The target is a cyclic nucleotide-binding domain-containing protein from Campylobacteraceae.

Target sequence: MENQKSEQCLYLDEFKNIVNLEAKIIELISCDLNDNIIYMQFKNLKVMKREASISGYYCYFEDRKDMQKTINSGFVGNVNLISNNESIGGAMILIEGGILKMIECYFWDESNFFVELLKTNQIKT

Starting minibinder sequence: NVKLTPEEFLEAIRILEDGKAWLEASAEKYRKTNAKVYKRLFKAHAEVNHKLFQAEWYYKKGDLEQMINLSQTLVDLIAEVEKVKKFVAEN

The two are predicted to dock like this:
Amino acid sequence: MENQKSEQCLYLDEFKNIVNLEAKIIELISCDLNDNIIYMQFKNLKVMKREASISGYYCYFEDRKDMQKTINSGFVGNVNLISNNESIGGAMILIEGGILKMIECYFWDESNFFVELLKTNQIKT
Amino acid sequence: NVKLTPEEFLEAIRILEDGKAWLEASAEKYRKTNAKVYKRLFKAHAEVNHKLFQAEWYYKKGDLEQMINLSQTLVDLIAEVEKVKKFVAEN
């Protein structure tokens, strides 16, 4: 876990809808980077695929090139994922060519809540 | 700090891909039967999978600087997978 000056915390237990969780991740990262372009891209991009592994979750966006581009690039963001008052994972995004491509959540502890969230949203594991 | 050549970096990726597969299979094996072993496997898989995804991306992009920056992490993860294998064998 990386030392942070301003902790961006997301409380997993507050979410029943994966889209709302994704939106909060984007909101926190966009705010931290002072880059509203990322948020505007998120609101206009279609999700192409959601998938999970035992310790990670991935949301992939459509490949669009007709949007306003951010100066941010690569893997950015460091959202702390909290369950039962404990840090159990992190979230970040991938930006390629100035366009949001993917959201990643990665977990170093298993979360029963997150597993149920995936099931409720019909995401295959 | 270690600075891997592109060829060495790719080899590290391949080693870690094998390690990730082993971690996944082992985690499933112990999920219901050994919580201590499962927790260690889960954490190791998370670290390997997260960094491997980044490593694969930088390798495909030919981002030499980021490949160098990630090199020590990959070497450490290879060693960590070996430590986890020993832990599982002992428990």
């Amino acid at each position: 876990m990386e030392n942070q000056k301003s902790e961006q915390c997301l409380y997993l237990d507050e979410f029943k809808n994966i889209v709302n969780l994704e939106a909060k991740i984007i909101e926190l990262i966009s705010c931290d980077l002072n880059d509203n372009i990322i948020y505007m891209q998120f609101k206009n991009l279609k999700v192409m695929k959601r998938e999970a592994s035992i310790s990670g979750y991935y949301c992939y966006f459509e490949d669009r090139k007709d949007m306003q581009k951010t100066i941010n690039s690569g893997f950015v963001g460091n959202v702390n994922l909290i369950s039962n008052n404990e840090s159990i994972g992190g979230a970040m995004i991938l930006i390629e060519g100035g366009i949001l491509k993917m959201i990643e959540c990665y977990f170093w502890d298993e979360s029963n809540f997150f597993v149920e969230l995936l099931k409720t949203n019909q995401i295959k594991t | 700090n270690v600075k891997l050549t592109p060829e060495e970096f790719l080899e590290a990726i391949r080693i870690l891909e094998d390690g990730k597969a082993w971690l996944e299979a082992s985690a499933e094996k112990y999920r219901k039967t050994n919580a201590k072993v499962y927790k260690r496997l889960f954490k190791a898989h998370a670290e390997v999978n997260h960094k491997l995804f980044q490593a694969e991306w930088y390798y495909k992009k030919g981002d030499l600087e980021q490949m160098i920056n990630l090199s020590q992490t990959l070497v450490d993860l290879i060693a960590e997978v070996e430590k986890v294998k020993k832990f599982v064998a002992e428990n």

Every structure and binding outcome described here is computed, not measured.

## Mutant Q54N

Binder residue Q54, on helix 2, rests against target F75. Shortening it to asparagine leaves computed binding essentially unchanged, and the starting design remains the parent. N54 still touches F75 and adds a hydrogen bond to target E104, apparently for little net gain.

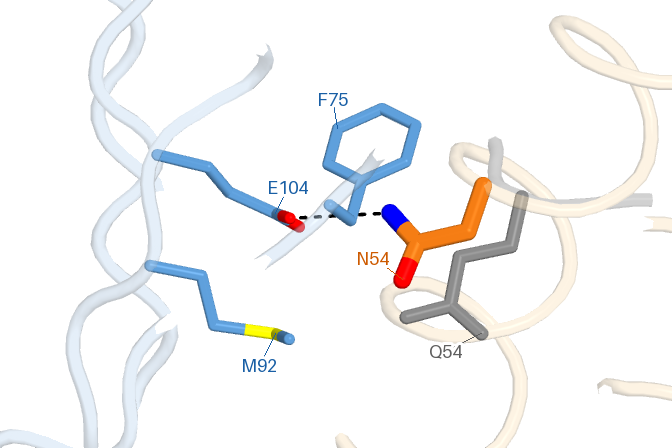
Q54N, with the old side chain in gray, the new one in orange, and target F75, M92 and E104 in blue. Only one of the repeated predictions is pictured each time, with dashes for its possible hydrogen bonds; the text follows the consensus of the predictions, so the two can differ.

## Mutant H50T

Binder H50 lies against target M92 and Y106 and hydrogen-bonds to E104. With threonine here the modelled interface improves, and this mutant becomes the parent. T50 keeps only the Y106 contact, but binder E24 now reaches target I54, and binder F53 reaches target Y58. The smaller residue may let the helices settle more closely.

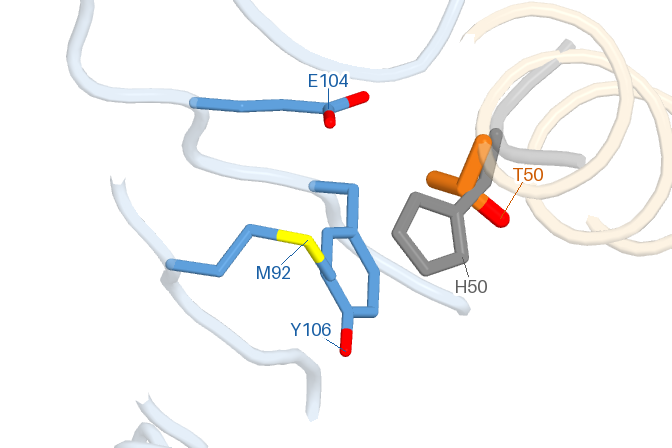
H50T beside target M92, E104 and Y106.

## Mutant K39Y

Tyrosine replaces K39, a helix 2 residue that only grazes target D109. Computed binding goes down sharply, and the mutation is dropped. Y39 makes little contact with target W108 or D109, and binder F42 loses target F107. Removing a positive charge near D109 may matter, but the contacts do not explain so large a decline.

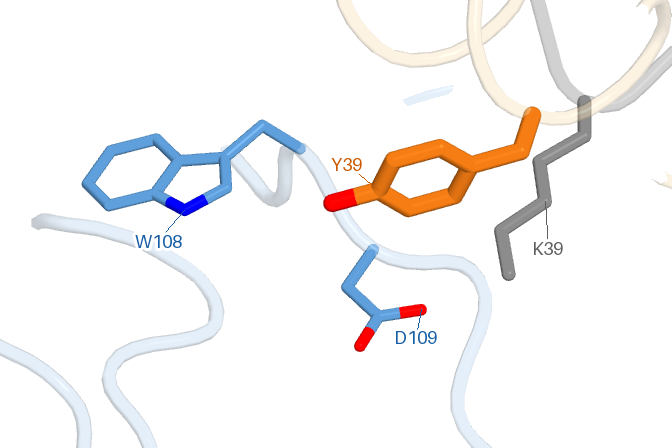
K39Y near target W108 and D109.

## Mutant H45Y/Q54I

Two helix 2 residues change: H45, which touches target I54 and hydrogen-bonds to S55, and Q54, which meets target F75. The pair is disfavored by the calculation and discarded. Y45 touches both partners without the hydrogen bond, while the new isoleucine contacts target F75 and M92. The lost bond is a plausible cost, though neither mutation is tested alone.

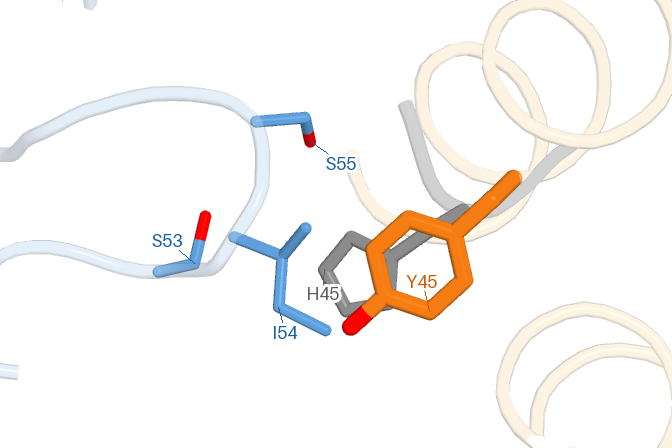
H45Y with target S53, I54 and S55.

## Mutant F42N

Binder F42, here changed to asparagine, spans two target loops, touching I54, S55 and F107 through E110. The modelled interface deteriorates, so F42 stays. N42 merely brushes target W108 and E110, and binder H45 loses its hold on target I54 and S55. A small polar side chain seems unable to seat this part of the helix.

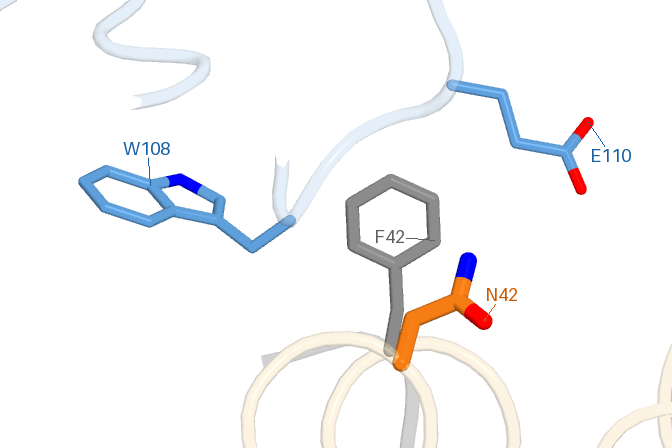
F42N near target W108 and E110, with the old binder laid onto the new pose.

## Mutant E47Q/F53M

On helix 2, E47 has no stable target contact, whereas F53 lies against target Y58, F75 and M102. The double mutant is more likely to bind, by the model, and becomes the parent. Q47 lightly touches target W108, and M53 retains target Y58 and M102. Either removing a negative charge near an acidic loop or introducing a flexible hydrophobic side chain could be responsible.

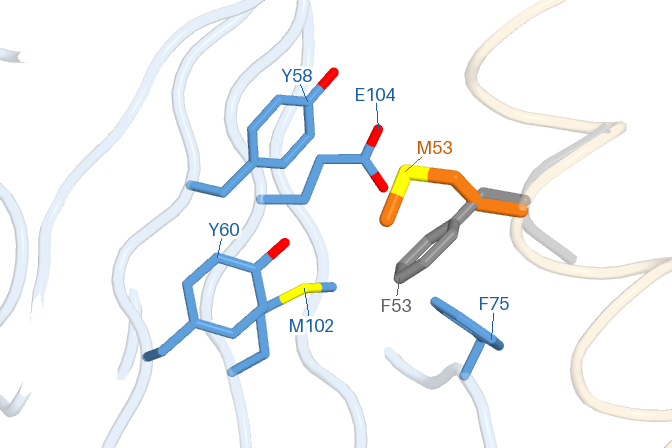
F53M among target Y58, Y60, F75, M102 and E104.

## Mutant Q47V

The binder's new Q47, just within reach of target W108, becomes valine. Computed binding goes down, and glutamine is retained. V47 has no steady partner, and the salt bridge from binder R31 to target E110 disappears. Valine's shorter reach and poor helix propensity may both contribute.

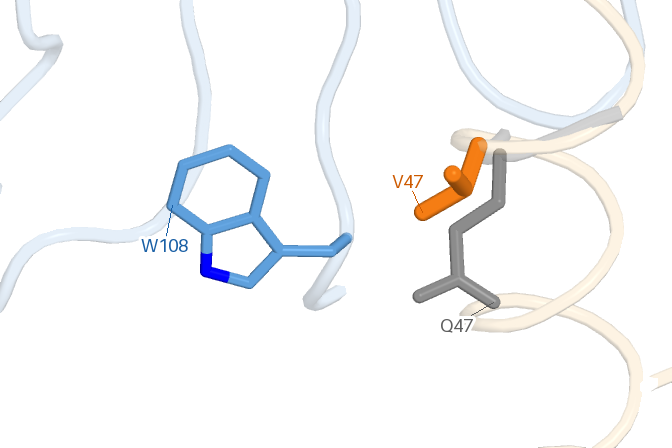
Q47V beside target W108.

## Mutant Q54F

Phenylalanine takes the place of binder Q54, next to target F75. The calculation strongly disfavors it, and the parent stands. F54 touches target F75 and M92, but binder A46 loses target W108, binder T50 loses target Y106, and binder Y58 loses its hydrogen bond to the F75 backbone. The bulky ring probably displaces its neighbors from the target.

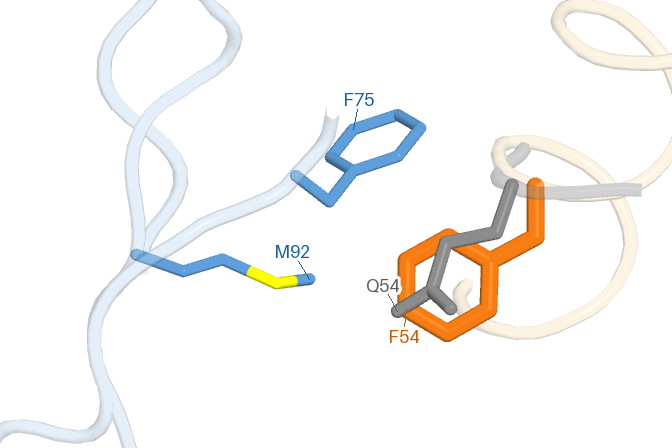
Q54F with target F75 and M92.

## Mutant F42W

Binder F42, now touching target F114 as well as both loops, is enlarged to tryptophan. The calculation shows no clear preference, so phenylalanine is kept. W42 covers nearly the same surface and hydrogen-bonds to the backbone of target F107. The site appears to accept a larger ring without rewarding it.

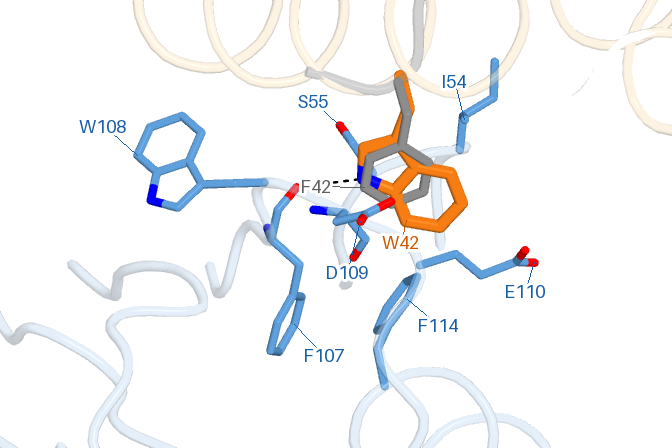
F42W among target I54, S55, F107 through E110, and F114.

## Mutant R31A

R31 reaches from binder helix 1 to form a salt bridge with target E110. Truncated to alanine, it gives a mutant less likely to bind, by the model, and arginine stays. A31 makes no lasting target contact and no other contacts change, which suggests that the charge pair itself is valuable.

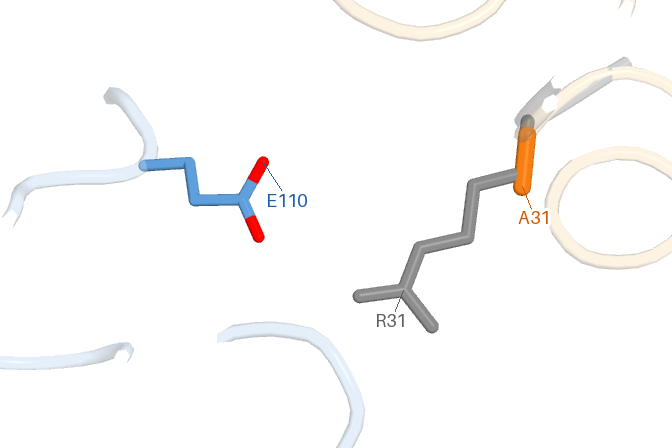
R31A opposite target E110.

## Mutant H45N

Asparagine replaces binder H45, which contacts target I54 and hydrogen-bonds to S55. Computed binding holds about level, and the parent is unchanged. N45 preserves the S55 bond, although the I54 contact and the bond from binder N49 to target Y58 are lost. Hydrogen bonding may matter more than a ring at this position.

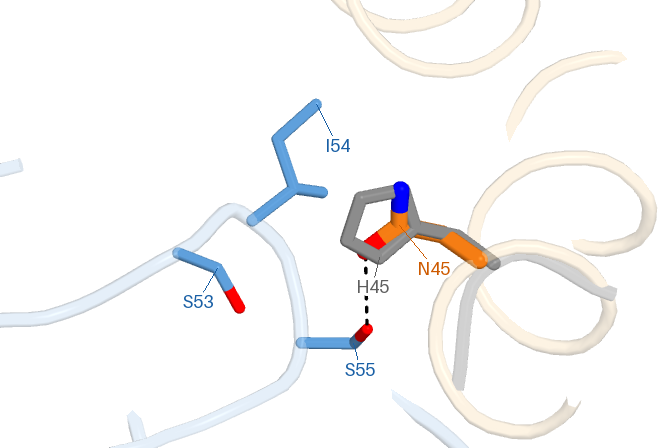
H45N with target S53, I54 and S55.

## Mutant F42I

Binder F42, with its broad contact across both target loops and F114, becomes isoleucine. The mutant is neither favored nor disfavored by the calculation and is not carried forward. I42 touches only target I54, while binder K43 gains target W108 and binder H45 settles against target S55. Taken with F42N and F42W, this suggests that hydrophobic character matters more than aromaticity.

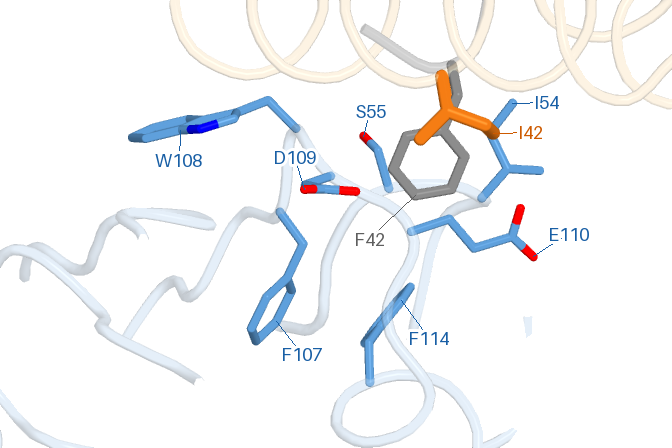
F42I among target I54, S55, F107 through E110, and F114.

## Mutant A27L

On binder helix 1, A27 scarcely reaches target I54. Leucine here is favored by the calculation and joins the parent. L27 rests against I54, and binder K43 gains target W108, although the backbone of binder A46 loses a hydrogen bond to target S55. The longer side chain likely fills a gap beside a hydrophobic residue.

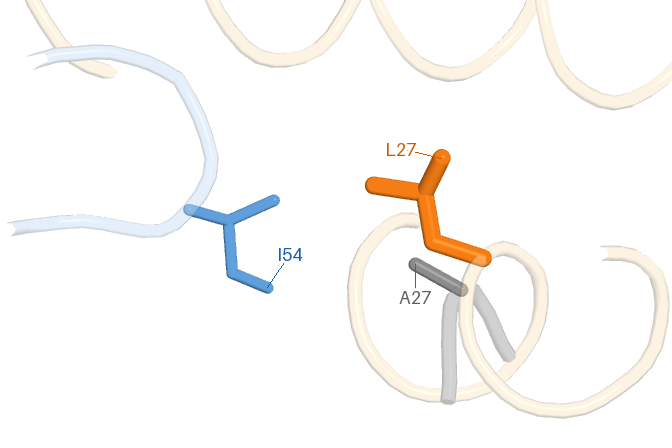
A27L beside target I54.

## Mutant Y38K/T50K

Lysines replace binder Y38, which lies against and hydrogen-bonds to target E110, and binder T50, which now touches target E104 and Y106. The modelled interface deteriorates, and neither is kept. K38 forms a salt bridge with E110 as binder R31 loses its own. K50 contacts target M92 and hydrogen-bonds to Y106, while binder M53 loses a contact with target F75. Competition for E110 or crowding at position 50 could explain the result.

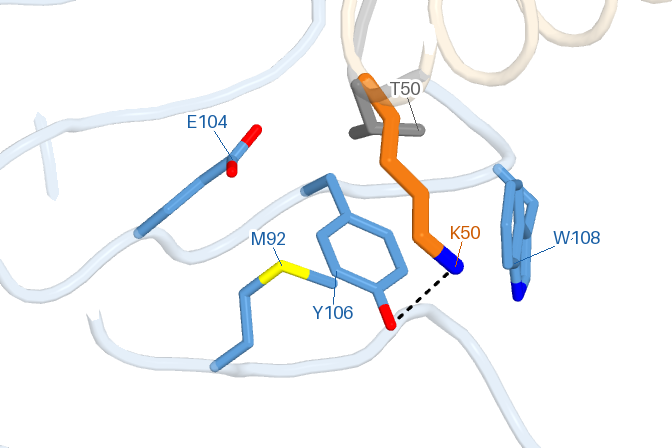
T50K with target M92, E104, Y106 and W108.

## Mutant R31L/Y58F

These mutations affect binder R31, the partner of target E110, and binder Y58, which covers target G74 and F75 and hydrogen-bonds to the F75 backbone. Computed binding goes down steeply, leaving the parent in place. Neither L31 nor F58 holds a steady target contact, and binder Q47 loses target W108. Given R31A, the missing salt bridge probably contributes, and losing the tyrosine hydroxyl may add to the cost.

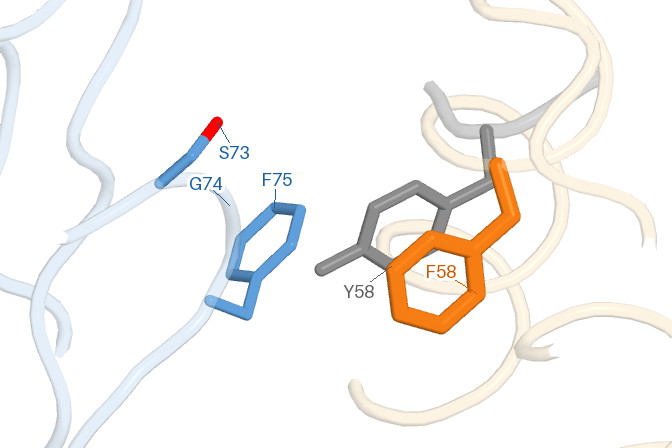
Binder Y58F near target S73, G74 and F75.

## Mutant A46Q/K61R

Binder A46 sits against target W108, and binder K61 forms a salt bridge with target E96. With both enlarged, the design is less likely to bind, by the model, and is set aside. R61 preserves the salt bridge. Q46 touches target S55, Y106 and W108, but binder K43 and Q47 lose W108, and binder F42 loses target F107. Crowding at position 46 seems the likelier cause, though the mutations are not separated.

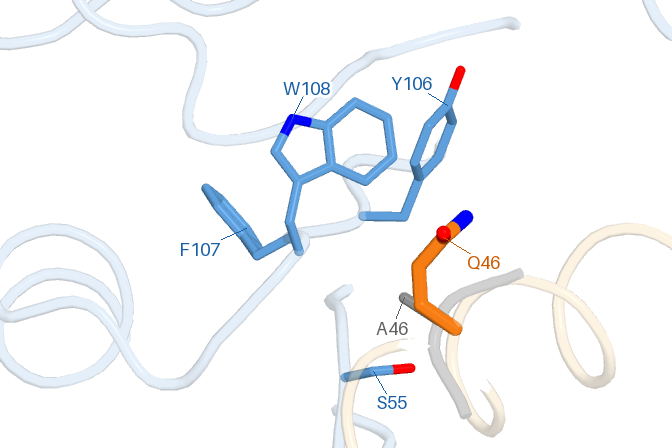
A46Q among target S55, Y106, F107 and W108.

## The final design

The best design carries A27L, E47Q, H50T and F53M. The calculation strongly favors it over the start and predicts its interface with confidence.

Final sequence: NVKLTPEEFLEAIRILEDGKAWLEASLEKYRKTNAKVYKRLFKAHAQVNTKLMQAEWYYKKGDLEQMINLSQTLVDLIAEVEKVKKFVAEN

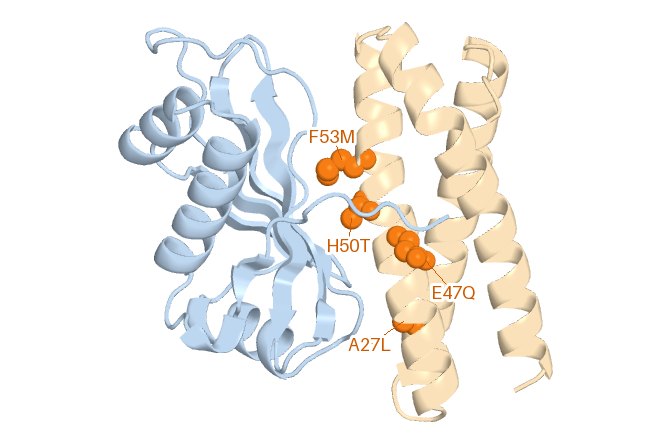
The final complex, with the target in pale blue, the binder in pale orange, and side chains that differ from the start as orange spheres.

Binder helix 2 carries most of the modelled interface. The predictions favor a hydrophobic residue at position 42, where phenylalanine, tryptophan and isoleucine fare similarly, and apparently a hydrogen-bonding partner for target S55 at 45. Compact residues seem to suit 46 and 50, as does a modest amide at 54, while Q47 and M53 are favored as a pair. Binder W57 and Y58 cover the region around target F75, and binder K61 pairs with target E96, though none is tested alone. From helix 1, the predictions favor leucine at 27 against target I54 and arginine at 31 opposite target E110.

The calculation disfavors asparagine at binder position 42, valine at 47, phenylalanine at 54, and the uncharged replacements tried for R31 and K39. Added bulk is predicted to help where it appears to fill a gap, as at 27, but not where it gains contacts at its neighbors' expense.